The target was ferredoxin, a small iron–sulfur protein that carries electrons. Its binding site combined a glycine-rich loop and the adjoining helix with a second, acidic helix followed by a proline-containing loop.

Target sequence: MTTWRLAVDADTCIGSGMCAGIAPALFTLVDGVAAPVVTQVPPDDAAVDAAESCPVEAITIRDTADDHLVAPEL

Starting 76-residue minibinder: SRERRMKRLMKKFLLYVAENVAKDREEYIRKADEAIRKIDAMSDEEVWNIMLRVHREGARGQVDTFNKFVELVLQQ

Initially, binder helix 1 lay across target Met18 and Ile22, with its basic side chains facing target Asp49, Glu52 and Glu57. Binder helix 3 covered target Pro55, while the following loop and helix 4 met the target from Ile14 to Gly17. Every structure and every verdict on binding here came from computation, not measurement.

## Candidate 1: Lys23 and Gln62

The p.Lys23Glu/p.Gln62Leu variant was predicted to bind more strongly than the starting design and became the baseline. In binder helix 4, Gln62 had hydrogen-bonded to the backbone of target Gly17, whereas Leu62 rested against both Gly17 and Ala20. Covering these small residues with a nonpolar side chain may have outweighed the lost bond. Binder loop position 23 made no lasting contact in either form, although its contribution was not tested separately.

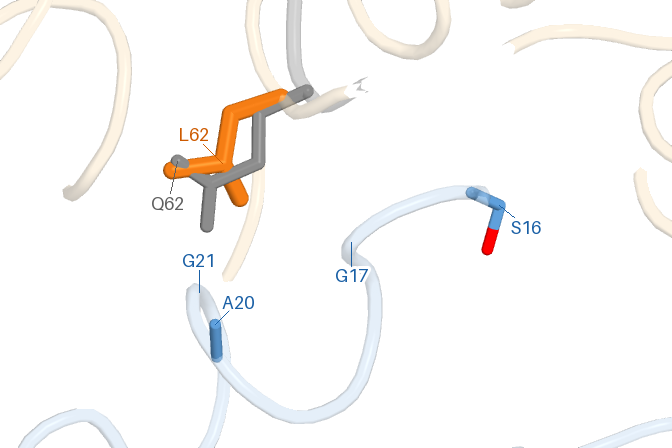
Binder p.Gln62Leu, with the old side chain gray and the new one orange, beside target Ser16, Gly17, Ala20 and Gly21 in blue. Dashes in these pictures mark polar contacts in a single prediction; the discussion ignores those that don't recur across predictions.

## Candidate 2: Leu9, Phe13 and Arg60

The computed effect of p.Leu9Ile/p.Phe13Val/p.Arg60Trp on binding, judged against the baseline, was a large reduction. In binder helix 1, Leu9 had touched target Ile22 and Asp49, and Phe13 had covered target Met18 and Gly21. Binder Arg60 had bonded to the backbone of target Ile14. The variant could not be placed reliably, but its β-branched residues may have suited both the helix and this surface poorly.

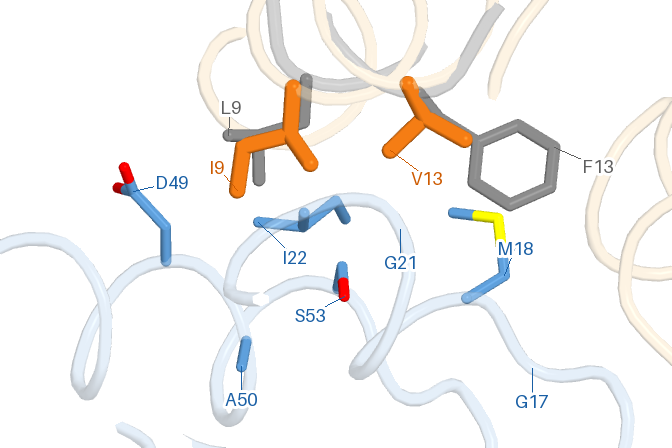
Binder p.Leu9Ile/p.Phe13Val, overlaid on the earlier pose, with target Gly17, Met18, Gly21, Ile22, Asp49 and Ser53.

## Candidate 3: Arg60 and Gly61

With p.Arg60Thr/p.Gly61Asn, predicted binding went down from the baseline. In the binder loop, the shorter Thr60 only grazed target Ile14 and Gly15, losing arginine's hydrogen bond. Binder Asn61 kept the backbone bond to target Gly15 but not the one to Ser16. Reduced reach and reduced backbone freedom were both plausible causes.

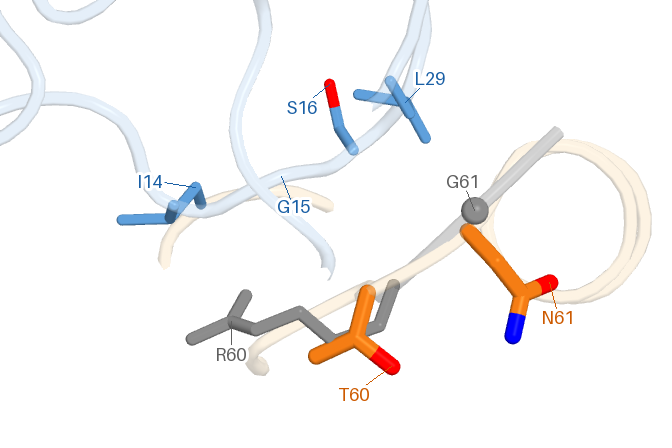
Binder p.Arg60Thr/p.Gly61Asn beside target Ile14, Gly15, Ser16 and Leu29.

## Candidate 4: Arg5 and Arg8

In the model, p.Arg5Ala/p.Arg8His made for a far worse binder than the baseline. Both helix 1 arginines had formed salt bridges with target Asp49, and neither replacement held a steady contact. Alanine is uncharged and histidine mostly so, which probably left the acidic patch poorly complemented.

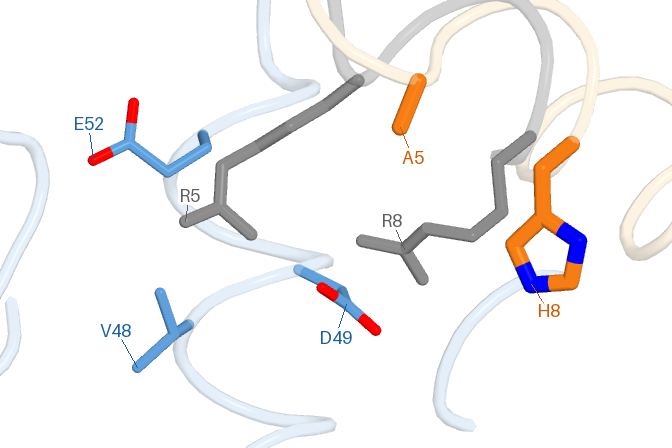
Binder p.Arg5Ala/p.Arg8His with target Val48, Asp49 and Glu52.

## Candidate 5: Arg5, His55 and Arg60

The p.Arg5Lys/p.His55Ala/p.Arg60Met variant was expected to bind more strongly than the baseline and replaced it. Binder Lys5 formed a salt bridge with target Glu52, where arginine had paired with Asp49. In binder helix 3, Ala55 retained target Pro55 but gave up histidine's contacts with Ile14 and Ser16. Binder Met60 lost the hydrogen bond to target Ile14. These changes, mostly losses, did not readily explain the gain.

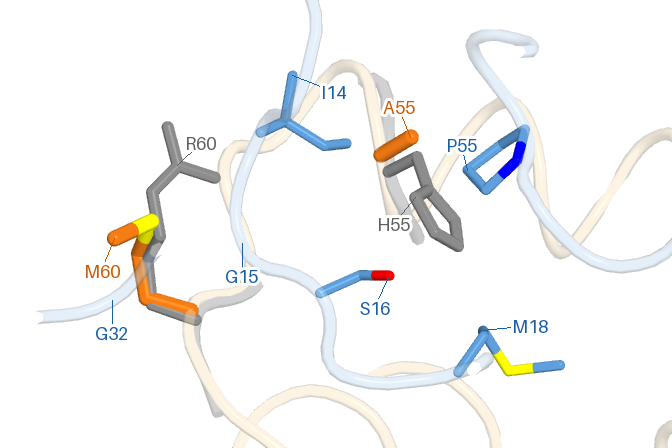
Binder p.His55Ala/p.Arg60Met with target Ile14, Gly15, Ser16, Met18, Gly32 and Pro55.

## Candidate 6: Lys5 and Ala59

The predicted effect of p.Lys5Arg/p.Ala59Gly was a large loss of binding relative to the new baseline, with no dependable bound structure. Binder Lys5 had paired with target Glu52, while loop residue Ala59 had only brushed target Ile14, Gly15 and Ser16. Because earlier baselines tolerated Arg5, added loop flexibility from glycine was the likelier, though unproven, cause.

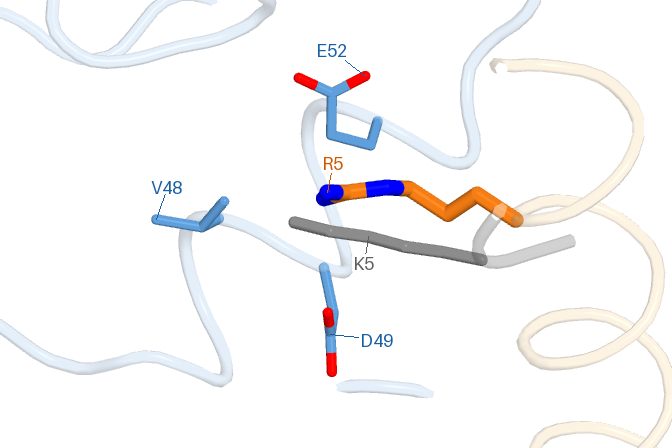
Binder p.Lys5Arg near target Val48, Asp49 and Glu52.

## Candidate 7: Ala59 and Thr65

With p.Ala59Pro/p.Thr65Val, computed binding fell far below the baseline, and the binder's placement became uncertain. Thr65 in binder helix 4 had hydrogen-bonded to the backbone of target Ser16. Valine has a similar shape but no hydroxyl, and proline may also have distorted the binder loop.

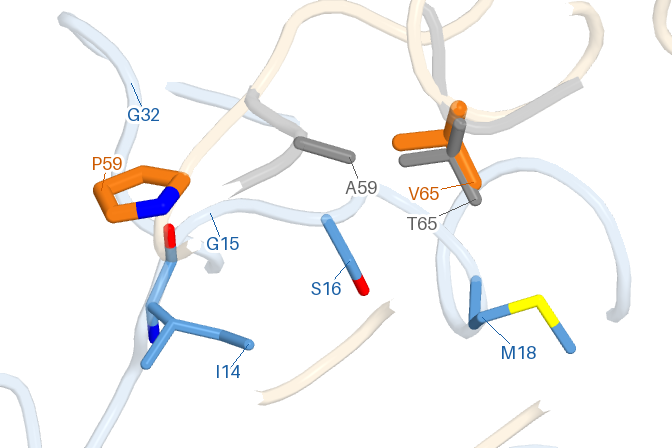
Binder p.Ala59Pro/p.Thr65Val, overlaid on the earlier pose, with target Ile14, Gly15, Ser16, Met18 and Gly32.

## Candidate 8: Arg56 and Met60

The mutations p.Arg56Lys/p.Met60Arg made for an essentially unchanged binder in the prediction, so the baseline stood. Position 56 in binder helix 3 had no stable partner before or after. Binder Arg60 recovered its hydrogen bond to the backbone of target Ile14, showing that an added bond need not bring a net gain.

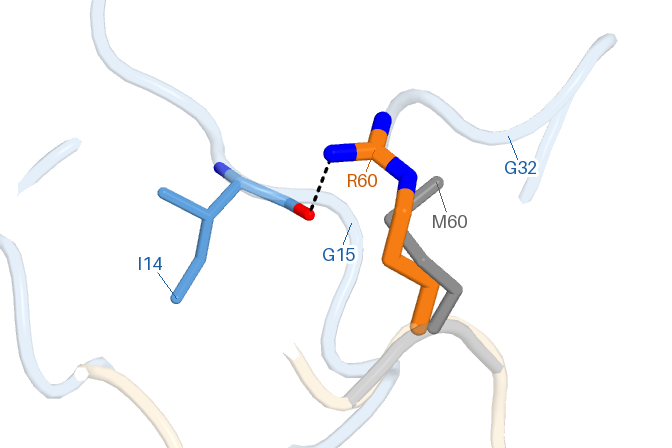
Binder p.Met60Arg beside target Ile14, Gly15 and Gly32.

## Candidate 9: Lys12 and Phe13

The p.Lys12Arg/p.Phe13Leu variant was predicted to bind much more weakly than the baseline and yielded no trustworthy complex. Binder Lys12 had lain against target Ile22 and paired with Asp49. Arginine preserved that charge, but leucine at binder position 13 may have been unable to replace a broad ring over target Met18 and Gly21.

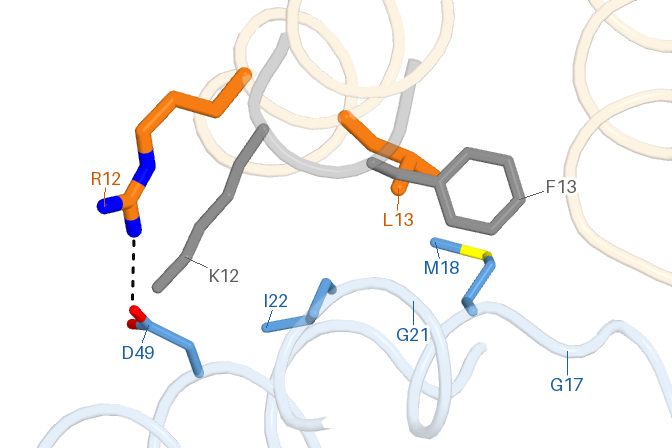
Binder p.Lys12Arg/p.Phe13Leu with target Gly17, Met18, Gly21, Ile22 and Asp49.

## Candidate 10: Leu9, Trp48 and Gly61

Judged against the baseline, the modelled effect of p.Leu9Ala/p.Trp48Phe/p.Gly61Asn was a steep reduction in binding. Binder Leu9 had fitted against target Ile22, Asp49 and Ser53, Trp48 in helix 3 against target Pro55, and Gly61 against the backbone of target Gly15. Shrinking both hydrophobic side chains probably cost packing, but no reliable structure emerged to show it.

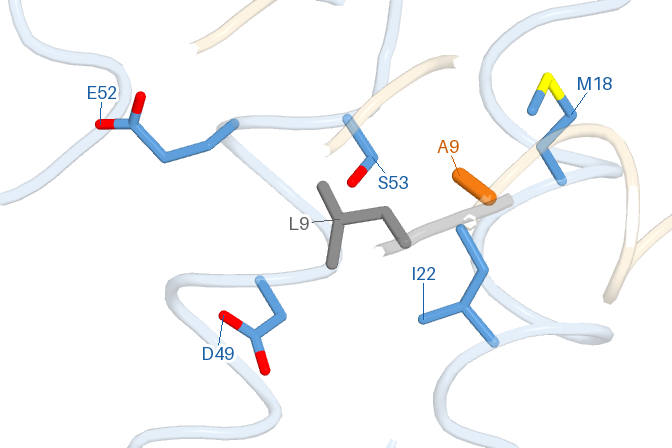
Binder p.Leu9Ala with target Met18, Ile22, Asp49, Glu52 and Ser53.

## Candidate 11: Phe13, Tyr16 and Ala55

With p.Phe13Leu/p.Tyr16Leu/p.Ala55Thr, expected binding dropped sharply from the baseline, leaving the new contacts uncertain. The binder's Phe13 and Tyr16 had together covered target Met18, Gly21 and Pro24. Flat rings suit the backbone exposed at a glycine, so their removal may have mattered, as may crowding of target Pro55 by threonine.

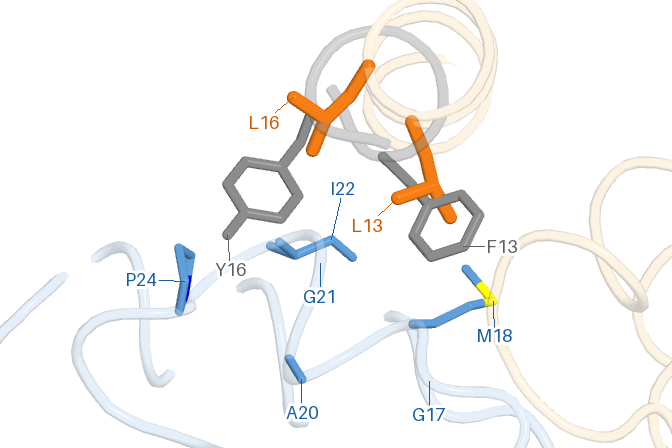
Binder p.Phe13Leu/p.Tyr16Leu with target Gly17, Met18, Ala20, Gly21, Ile22 and Pro24.

## Candidate 12: Leu9 and Ala55

By computation, p.Leu9Glu/p.Ala55Ser made for a much poorer binder than the baseline, with no well-defined orientation. Glutamate would have put a negative charge beside target Ile22 and Asp49, presumably trading nonpolar packing for repulsion. Serine also added polarity where the binder had met target Pro55.

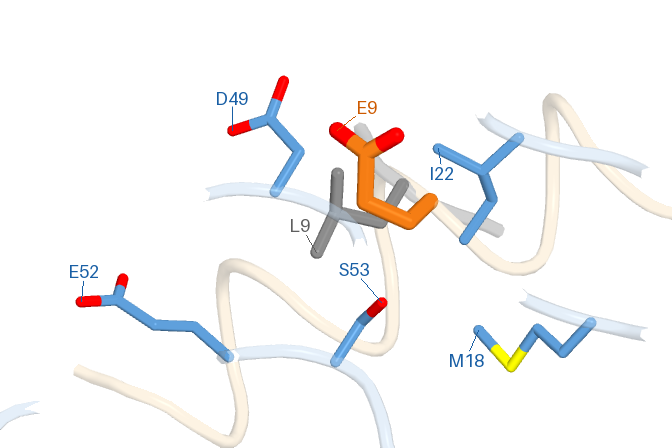
Binder p.Leu9Glu with target Met18, Ile22, Asp49, Glu52 and Ser53.

## Candidate 13: Met10 and Trp48

The p.Met10Ile/p.Trp48Ile variant was expected to bind far more weakly than the baseline. In binder helix 1, Ile10 scarcely reached target Met18, against which methionine had packed, and binder Ile48 lost tryptophan's contact with target Pro55. Hydrophobicity without sufficient reach appeared inadequate.

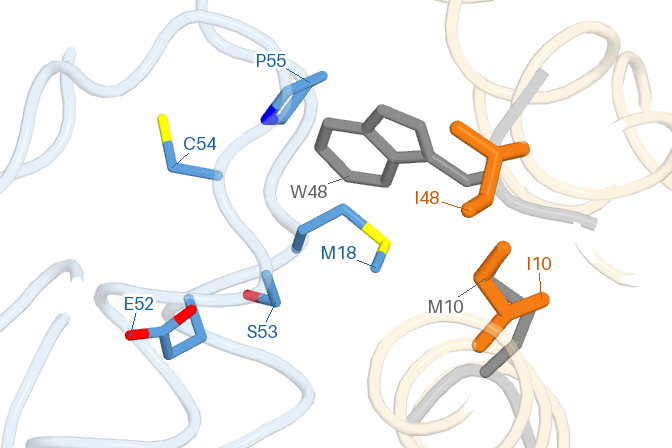
Binder p.Met10Ile/p.Trp48Ile with target Met18, Glu52, Ser53, Cys54 and Pro55.

## Candidate 14: Phe13, Leu52 and Met60

The predicted effect of p.Phe13Tyr/p.Leu52Trp/p.Met60Asp was a large decline in binding from the baseline. Binder Tyr13 kept phenylalanine's partners, and Trp52 in helix 3 touched target Val56 as well as Pro55. However, binder Asp60 made no steady contact, Gly61 lost its bond to target Gly15, and Met10 left target Met18. Disturbed loop pairing and shifted packing may have outweighed the new contacts.

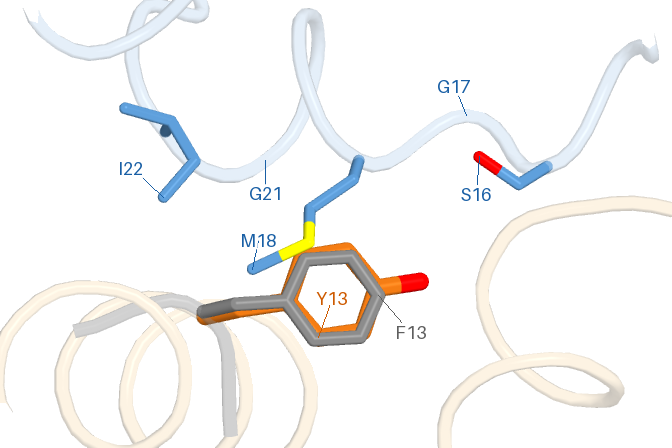
Binder p.Phe13Tyr with target Ser16, Gly17, Met18, Gly21 and Ile22.

## Candidate 15: Lys12 and Met51

With p.Lys12Arg/p.Met51Gln, modelled binding fell below the baseline. Binder Arg12 reproduced lysine's contacts. In helix 3, Gln51 bonded to the backbone of target Ser53 and touched Pro55, but abandoned methionine's contact with target Met18. Binder Met10 lost that partner too, suggesting that a polar bond did not repay the lost nonpolar packing.

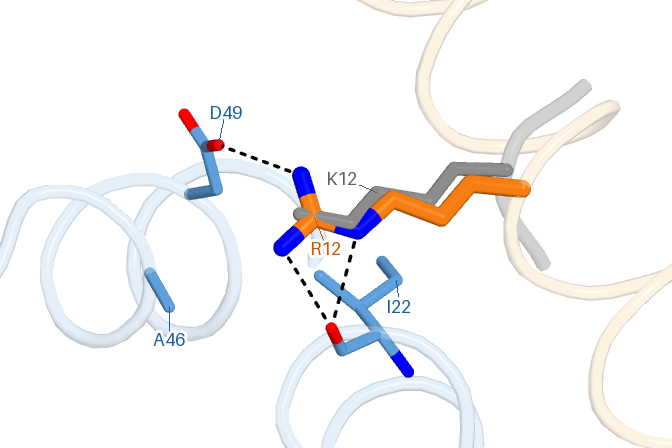
Binder p.Lys12Arg beside target Ile22, Ala46 and Asp49.

## Candidate 16: Met6 and Met60

The mutations p.Met6Phe/p.Met60Arg made for a better predicted binder than the baseline and were kept. In binder helix 1, Met6 had merely skimmed target Glu52 and Ser53, whereas Phe6 settled against Met18 and Ser53. Binder Arg60 bonded to the backbones of target Ile14 and Gly32. Since Arg60 had appeared in the neutral candidate 8, the ring was the likelier contributor, though neither mutation was tested alone.

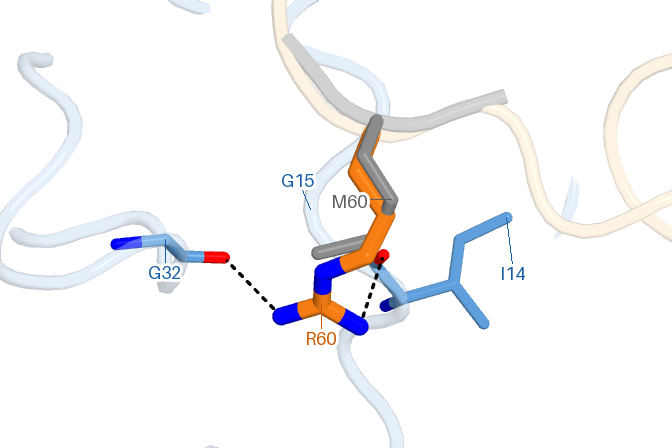
Binder p.Met60Arg with target Ile14, Gly15 and Gly32.

## The resulting design

Candidate 16 was the best overall, with a confidently modelled interface and far better predicted binding than the start. It carried p.Arg5Lys/p.Met6Phe/p.Lys23Glu/p.His55Ala/p.Gln62Leu, position 60 having returned to arginine.

Final sequence: SRERKFKRLMKKFLLYVAENVAEDREEYIRKADEAIRKIDAMSDEEVWNIMLRVAREGARGLVDTFNKFVELVLQQ

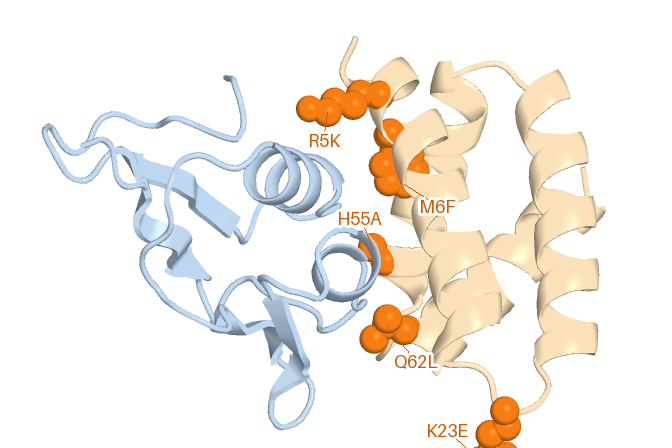
The final complex, with the target pale blue, the binder pale orange and side chains differing from the start as orange spheres.

Because mutations always came in groups, preferences at single positions remained inferences. The predictions favored broad nonpolar coverage of target Met18, Gly21, Ile22 and Pro24, supplied by binder aromatics at 6, 13 and 16, leucine at 9, and methionines at 10 and 51. They also favored a large Trp48 and a small Ala55 against target Pro55, and Leu62 against target Gly17, Ala20 and Leu29.

Around this core, they favored basic residues on binder helix 1, with Arg2 and Lys5 pairing with target Glu57 and Glu52. Binder Gly61 and Thr65 supplied hydrogen bonds to the target loop's backbone, supported by alanine at 59 and a long arginine or methionine at 60. They disfavored combinations that shortened the core side chains at 9, 10, 13, 16 or 48, stripped positive charge from 5 and 8, introduced acids at 9 or 60, or altered loop flexibility at 59 and 61.